A nanobody against a Coriobacteriales plasmid stabilization protein

A tyrosine on a strand near the target's N terminus marks this site, offering both an aromatic ring to lean on and a backbone to hydrogen-bond with. The target is a plasmid stabilization protein from Coriobacteriales, possibly one domain of it, and the binder is a 120-residue nanobody. Every structure and binding outcome here is a computational prediction, and none comes from an assay.

Target: MACSYVLLPRAQMDFENIVRYLSVELASPSAAARFVDAFEKNIALVCGQPEMYPLSRMSEVAARGYRAMPVMRYIVLYAHRDDKIVVAHIFHSLQDYARYV

Starting nanobody: QVQLQESGGGLVQAGGSLRLSCAASGSTSGILKMGWYRQAPGKQRELVAAIQKPGLTNYANSVKGRFTISRDNAANTVYLQMNSLKPEDTAVYYCNVVKAITDDDFYDYWGQGTQVTVSS

Predicted structure:
Amino acid sequence: MACSYVLLPRAQMDFENIVRYLSVELASPSAAARFVDAFEKNIALVCGQPEMYPLSRMSEVAARGYRAMPVMRYIVLYAHRDDKIVVAHIFHSLQDYARYV
Amino acid sequence: QVQLQESGGGLVQAGGSLRLSCAASGSTSGILKMGWYRQAPGKQRELVAAIQKPGLTNYANSVKGRFTISRDNAANTVYLQMNSLKPEDTAVYYCNVVKAITDDDFYDYWGQGTQVTVSS
Repeated sequence: MACSYVLLPRAQMDFENIVRYLSVELASPSAAARFVDAFEKNIALVCGQPEMYPLSRMSEVAARGYRAMPVMRYIVLYAHRDDKIVVAHIFHSLQDYARYV
Repeated sequence: QVQLQESGGGLVQAGGSLRLSCAASGSTSGILKMGWYRQAPGKQRELVAAIQKPGLTNYANSVKGRFTISRDNAANTVYLQMNSLKPEDTAVYYCNVVKAITDDDFYDYWGQGTQVTVSS
């Protein structure tokens, strides 16, 4: 695999909060495991096709190259930079994504 | 700046094992991801394995099931356990660290490399 990924600090926090929410708040370790598996599967797909998802609808975020990738009920905000998939944010699709996207 | 020190390389017979270590020192706050790349003569440098968090690991297909990456955050050290080594694993192995510069940017740091040679 020529492409790697990195979660920027906010995205790392978002990822941890989601896993904690699923495993602890919802008492569903299996849902947390499914989210992690889906995240890594989708990251691998965008590594092969970085532009497979559309740019963010927010012009400022789109201008920096961020695209919106759905993973289960979540939206992953990513860009392709420096031979990496860079993840800036992960939020729930039912939240006001205009505030984050 | 971040300084990286690799260790654990060497010569081993096919089927054998080695464990690589890489300790980061200096300005280590903001380290996001640690990992290993390798480069064989005449080939491009390729990702071997990397880890950001437990459960957030990246492996090259050629090493899955044989190599295991782990990280000690308190020591700022990443390890690569290499089992069932093959002659095709012969390369210089480079430690890589990805460090946040800002909330929206990062920088790669690289070690000097350690030789792994697997004889048949």

Numbering runs sequentially along each chain, not by an antibody scheme. Initially, CDR1 lies against target Y5 through P9, CDR2 reaches the helical residues Q12, F15, E16, F39 and E40, and CDR3 meets R64, R81, K84 and V86. Mutations are always in the binder, and the residues they contact are the target's. Each variant is built on the incumbent, the best design so far, and compared with it.

Variant 1. K53N changes a CDR2 lysine that rests against Q12 and E16 and forms a salt bridge with E16. Its predicted effect on binding: probable improvement. The asparagine only grazes those residues, so the contacts do not explain the gain, though the salt bridge appears dispensable. K53N is carried forward.

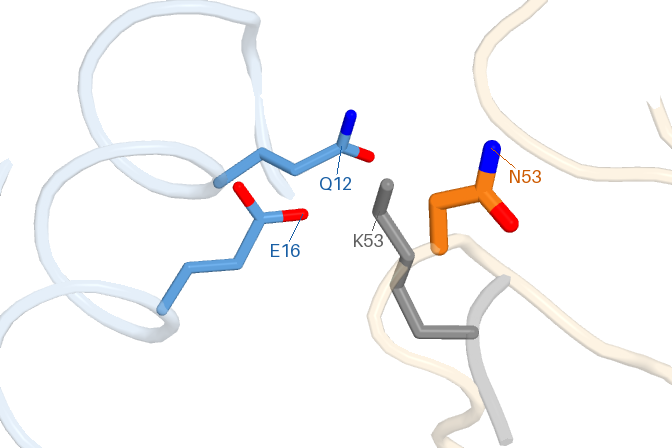
K53N beside target Q12 and E16, with the old side chain gray, the new one orange and target residues blue. Here and below, any dashes link polar atoms that lie close in one sampled model; some don't hold up in repeat predictions, and the text doesn't count them.

Variant 2. Y107T replaces a CDR3 tyrosine with no lasting target contact. What it does, in the model, is leave binding about as it was. Threonine also stays clear of the target, which probably explains the indifference, although binder L32 and Q52 adjust their contacts. The incumbent stays.

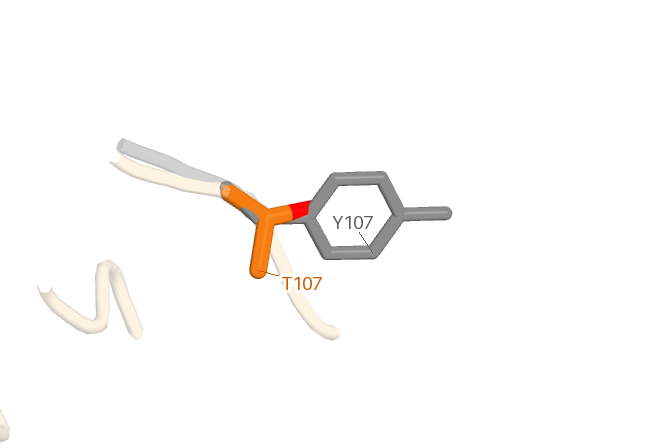
Y107T, with no target residue near enough to draw.

Variant 3. K33L+Q52N+D104R alters all three CDRs. K33 hydrogen-bonds to the Y5 backbone, Q52 to the L7 backbone and Q12, and D104 pairs with R64 and binds the R81 backbone. The set is predicted to be highly detrimental to binding. No reliable pose emerges. Leucine cannot make the lysine's side-chain hydrogen bond, asparagine has less reach than glutamine, and arginine would face like charges; any of these could contribute.

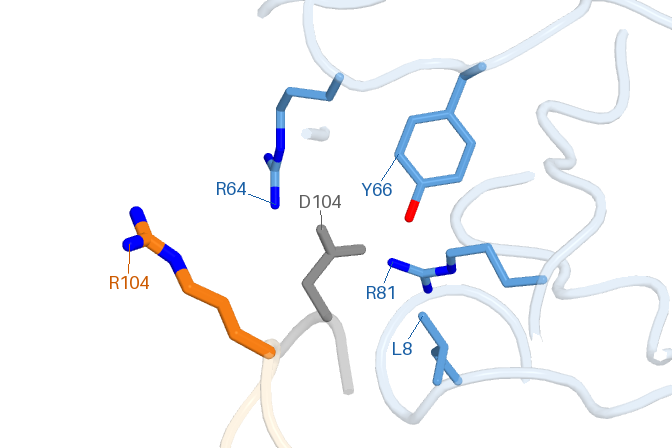
D104R laid onto the earlier pose, near target L8, R64, Y66 and R81.

Variant 4. K33I+Q52V+V98Y+A100L replaces the same two backbone-binding residues, plus CDR3's V98, which touches V6 and K84, and A100, which touches P9. Here is the computed call: binding is far down. The model cannot place the binder with confidence. Lost hydrogen bonds along the strand and crowding by the larger CDR3 side chains are both plausible causes.

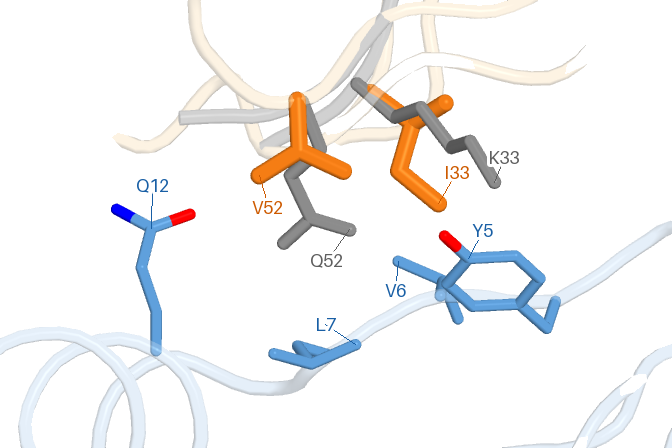
Q52V and K33I laid onto the earlier pose, near target Y5, V6, L7 and Q12.

Variant 5. P54R replaces a CDR2 proline that sits against F15 and E16. The calculations indicate that it disfavors complex formation. Arginine gains a salt bridge with E16 but gives up F15, while binder L56 loses L7 and binder F106 loses V6. An exposed ion pair seems a poor trade for nonpolar contact here.

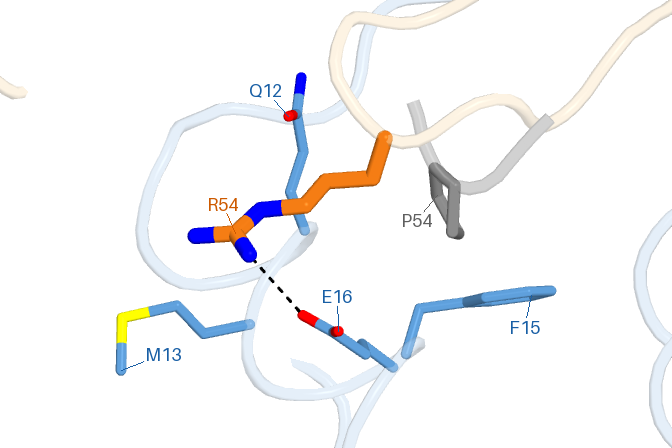
P54R near target Q12, M13, F15 and E16.

Variant 6. D104V removes the CDR3 aspartate that pairs with R64 and hydrogen-bonds to the R81 backbone. This binder is predicted to underperform the incumbent. Valine keeps the R81 bond but loses R64 altogether. A nonpolar side chain probably suits this arginine-rich corner poorly.

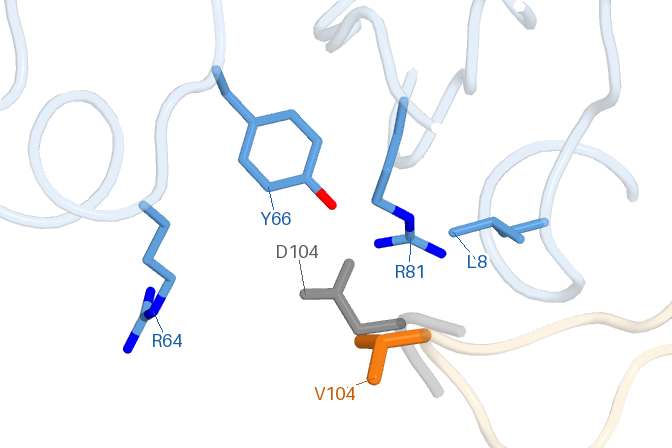
D104V near target L8, R64, Y66 and R81.

Variant 7. Q52M+L56E+N58L+D103Y changes much of CDR2. Q52 binds L7 and Q12, L56 nestles among Y5, L7, F15, F39 and E40, and N58 touches Y5 and bonds to the C3 backbone; D103 in CDR3 merely brushes L8. Predicted effect: probable severe impairment. The docking becomes uncertain. Placing glutamate in a largely hydrophobic patch beside E40 looks costly, but polar groups also disappear at binder positions 52 and 58.

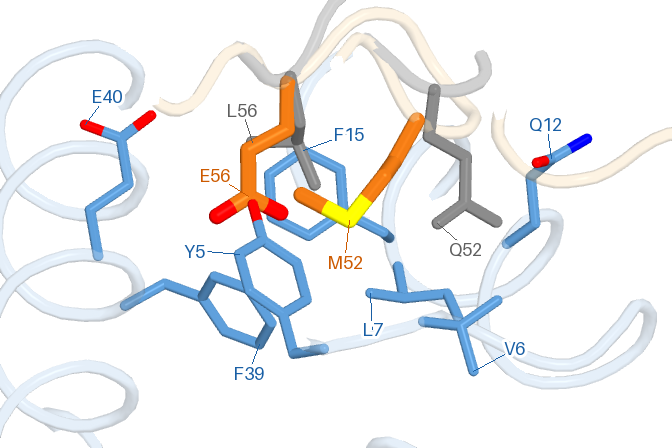
L56E and Q52M laid onto the earlier pose, near target Y5, L7, Q12, F15, F39 and E40.

Variant 8. Q52L+N58M+D105E replaces the CDR2 amides that bond to the L7 and C3 backbones, along with a CDR3 aspartate that skims R81. What the set does, by prediction, is reduce binding sharply. No trustworthy complex results. Neither leucine nor methionine can replace an amide's hydrogen bonds, a likelier cause than lengthening a peripheral acid, though nothing is isolated.

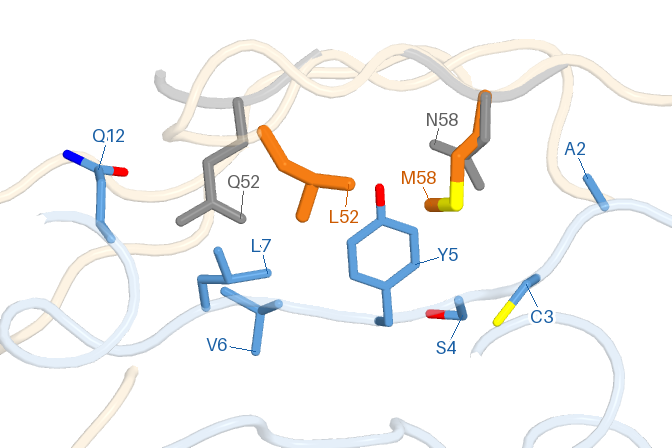
Q52L and N58M laid onto the earlier pose, along target A2 to L7 and Q12.

Variant 9. K33Q+L56I+D105E alters the lysine on Y5 and V6, the leucine in the hydrophobic patch and the aspartate near R81. These mutations are expected to be strongly detrimental to binding. Q33 keeps the Y5 backbone bond but no longer packs against that residue, I56 loses F39 and E40, and E105 just grazes L8. Binder N58 also releases C3. Isoleucine's earlier branching may fit the patch badly, but the blame cannot be divided.

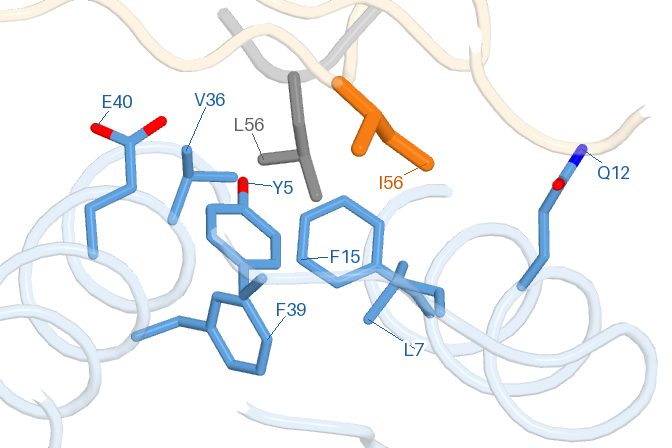
L56I among target Y5, L7, F15, V36, F39 and E40.

Variant 10. P54K again replaces the proline against F15 and E16. The computed call: binding is down. Lysine hardly reaches Q12 and E16 and leaves F15, while binder L56 loses L7 and E40. As with arginine, a long, charged side chain seems to loosen CDR2's seat on the helix.

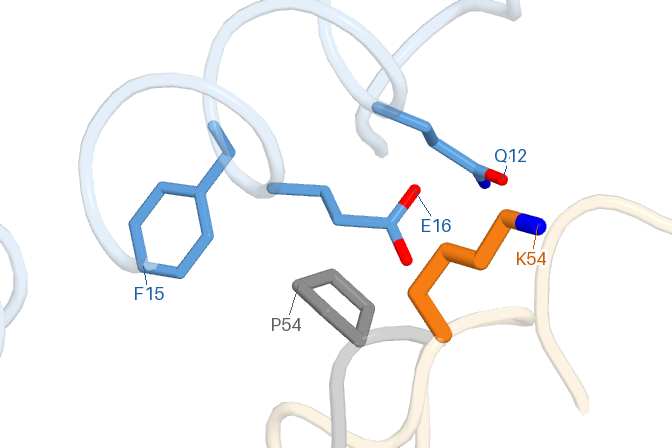
P54K near target Q12, F15 and E16.

Variant 11. N53Y+P54W+N58A changes the asparagine lightly touching Q12 and E16, the proline on F15 and E16, and the asparagine on C3 and Y5. The calculations indicate that the set strongly disfavors complex formation. W54 lies against L7, Q12 and F15, Y53 skims Q12, and A58 makes no lasting contact. Binder Q52 loses its hold on L7 and Q12, perhaps because tryptophan crowds it out.

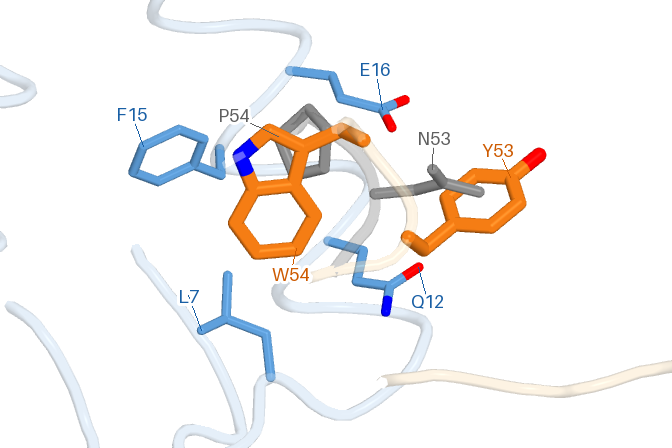
P54W and N53Y near target L7, Q12, F15 and E16.

Variant 12. K33R+D104N+F106Y makes conservative changes to the lysine on Y5 and V6, the aspartate paired with R64, and a CDR3 phenylalanine lying on V6, K84 and V86. This binder is predicted to outbind the incumbent. R33 preserves the lysine's contacts, and N104 keeps the R81 backbone bond while losing R64. Y106 holds K84 and V86, trades V6 for L8 and hydrogen-bonds to D82. That bond may help, but no mutation can be credited alone. All three are carried forward, so the R64 salt bridge is evidently not required in this combination.

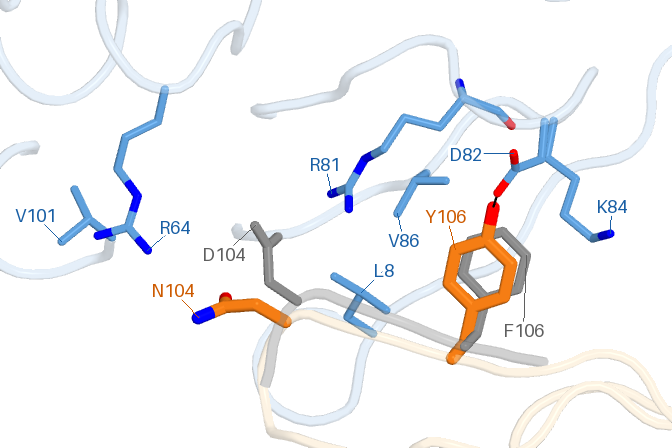
F106Y and D104N near target L8, R64, R81, D82, K84 and V86.

Variant 13. N53D+P54T+L56F+D103K changes N53 near Q12, P54 on F15, L56 in the hydrophobic patch, and D103 at the fringe of L8 and P9. Predicted effect: probable severe impairment. The binder adopts a different pose, with F56 on E16 and R20, T54 brushing R20, and D53 and K103 without stable partners. Phenylalanine may be too large for the leucine's place, though the other mutations could also drive the move.

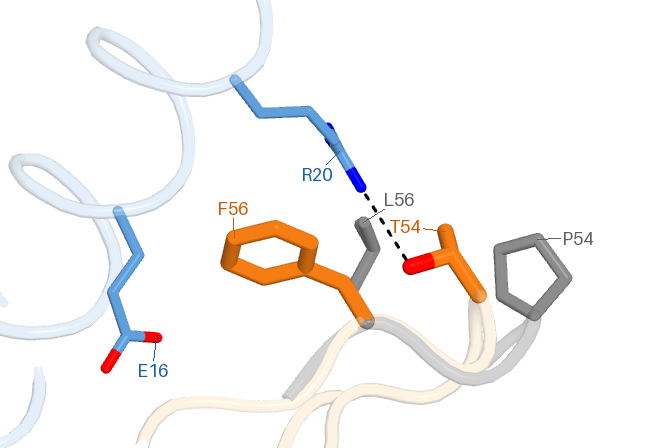
L56F and P54T near target E16 and R20, with the old binder laid onto the new pose.

Variant 14. R33M+Q52L+D108W replaces the residues bonded to the Y5 and L7 backbones and a CDR3 aspartate salt-bridged to K84. What this does, in the model, is cut binding drastically. No convincing pose is found. Each mutation puts a hydrophobic side chain where a polar interaction was, so the losses may compound.

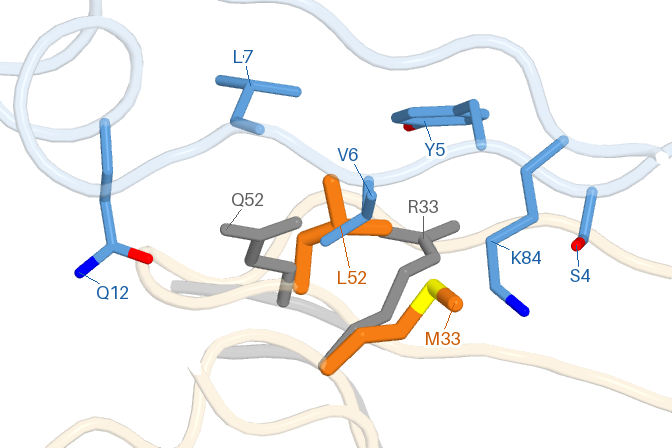
Q52L and R33M laid onto the earlier pose, near target S4 to L7, Q12 and K84.

Variant 15. L32W enlarges a CDR1 leucine seated on V6, L8 and P9. It is expected to be highly detrimental to binding. Tryptophan bonds to the L7 backbone and touches L8, P9 and Q12, but the pose shifts and binder L56 loses L7 and F15. The bulky ring probably levers the binder out of position.

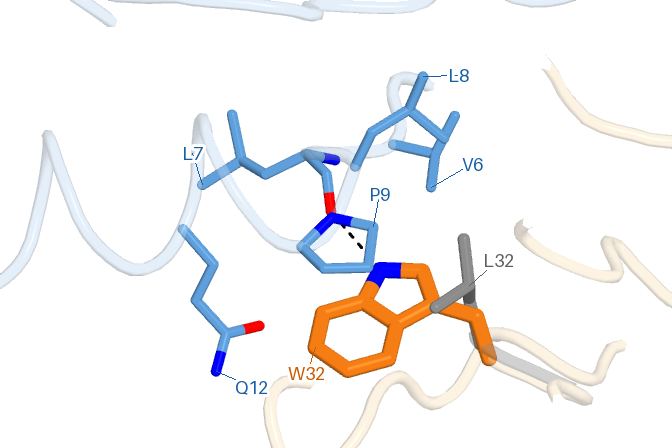
L32W near target V6 to P9 and Q12, with the old binder laid onto the new pose.

Variant 16. T102G+D105E+Y106F changes CDR3 residues that graze P9 and R81, and removes the hydroxyl from the tyrosine bonded to D82. The computed call: binding is far down. The binder has no dependable placement. Earlier incumbents docked with F106, so the lost hydroxyl seems an incomplete explanation; glycine may make the loop too flexible.

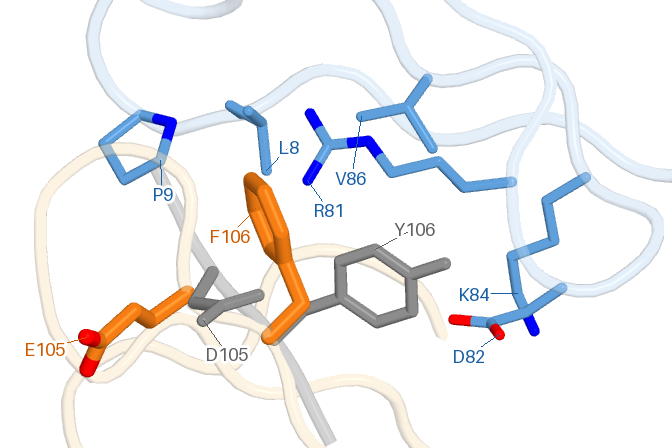
Y106F and D105E laid onto the earlier pose, near target L8, P9, R81, D82, K84 and V86.

Variant 17. Y106K replaces the tyrosine that covers L8, K84 and V86 and bonds to D82. The calculations indicate that it strongly disfavors complex formation. This mutation alone leaves the pose unresolved. Lysine lacks the ring's broad surface and would bring positive charge near R81 and K84, both likely penalties.

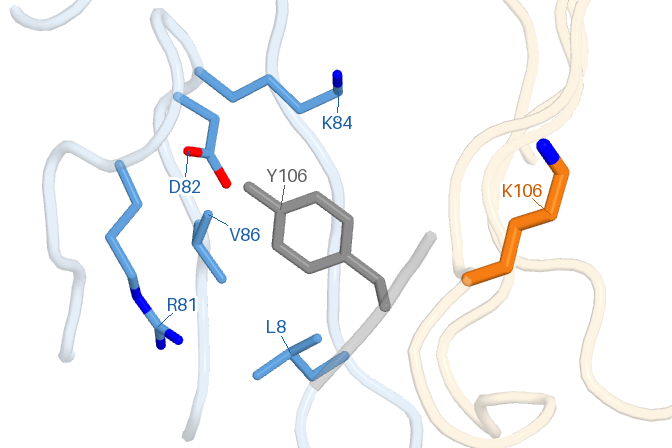
Y106K laid onto the earlier pose, near target L8, R81, D82, K84 and V86.

Variant 18. T102V swaps a hydroxyl for a methyl on a CDR3 threonine in faint contact with P9. This binder is predicted to underperform the incumbent. Valine has no stable target contact, binder L56 loses F39 and E40, and binder R33 approaches the like-charged K84. Local contacts explain little; the hydroxyl may help shape the loop.

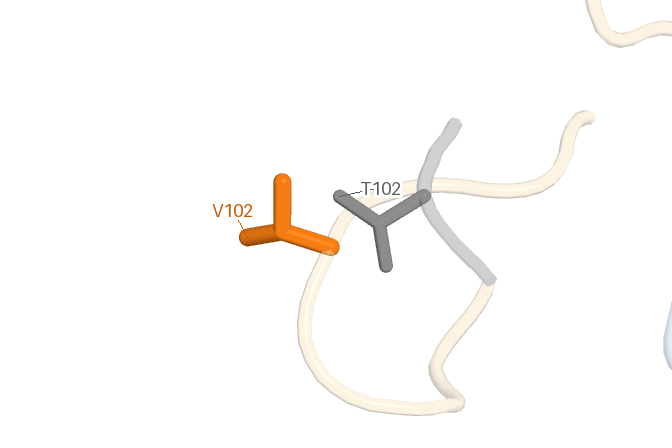
T102V, with no target residue near enough to draw.

Variant 19. P54V+D105E+Y107T+D108E changes the proline on F15, the aspartate skimming R81, the tyrosine without target contact and the aspartate paired with K84. Predicted effect: probable improvement. V54 rests on Q12, F15 and E16. E108 keeps the K84 salt bridge and adds packing there, despite nearing the acidic D83, while E105 and T107 stay off the target. Binder Q52 exchanges its Q12 bond for one to the Y5 backbone. The closer fit at binder positions 54 and 108 may explain the gain, but neither is isolated. All four are carried forward.

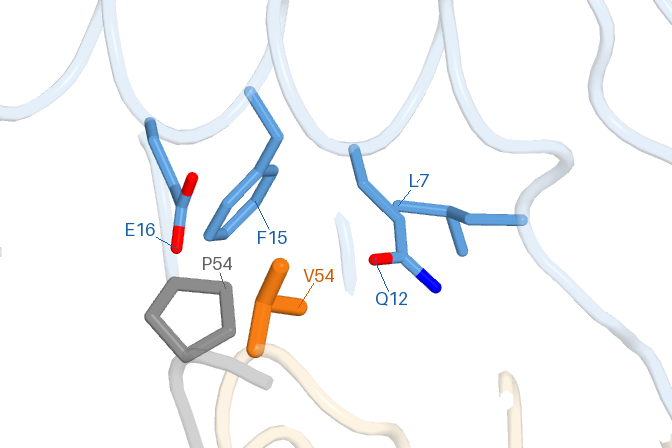
P54V near target L7, Q12, F15 and E16.

Variant 19 is the best design overall, with a confidently modelled interface and far better predicted binding than the start. It carries K33R+K53N+P54V+D104N+D105E+F106Y+Y107T+D108E.

Final nanobody: QVQLQESGGGLVQAGGSLRLSCAASGSTSGILRMGWYRQAPGKQRELVAAIQNVGLTNYANSVKGRFTISRDNAANTVYLQMNSLKPEDTAVYYCNVVKAITDNEYTEYWGQGTQVTVSS

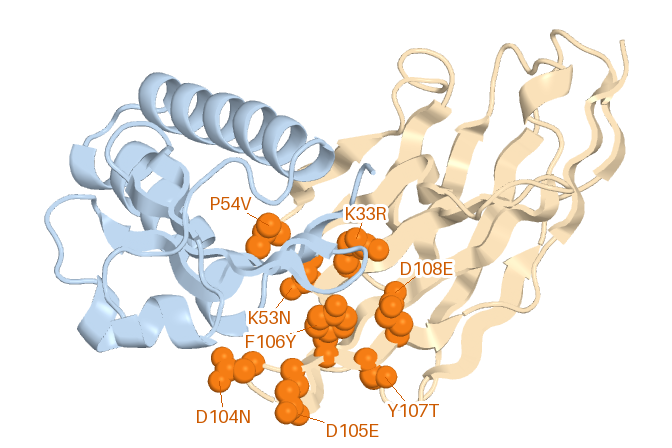
The final complex, with the target pale blue, the binder pale orange and side chains that differ from the start as orange spheres.

The predictions favor a binder that hydrogen-bonds to the target's Y5 to L7 strand, using arginine or lysine at binder position 33 and glutamine at 52. Every replacement of Q52 fares badly, although always alongside other mutations. Beside that strand, they favor moderate nonpolar side chains: binder L32, V98 and A100 over target V6, L8 and P9, and binder L56 against target Y5, F15 and F39. Facing the Q12 to E16 helix, asparagine suits binder position 53, and compact valine or proline suits 54.

In CDR3, the predictions favor an aromatic ring at 106 over target K84 and V86, an acid at 108 to pair with K84, and a polar residue at 104 near R64 and R81. Threonine is preferred to valine at 102, while 107 accepts tyrosine or threonine. The changes to avoid are tryptophan at 32, long cations at 54, lysine at 106, and combinations that strip the strand's hydrogen-bond partners or disturb L56.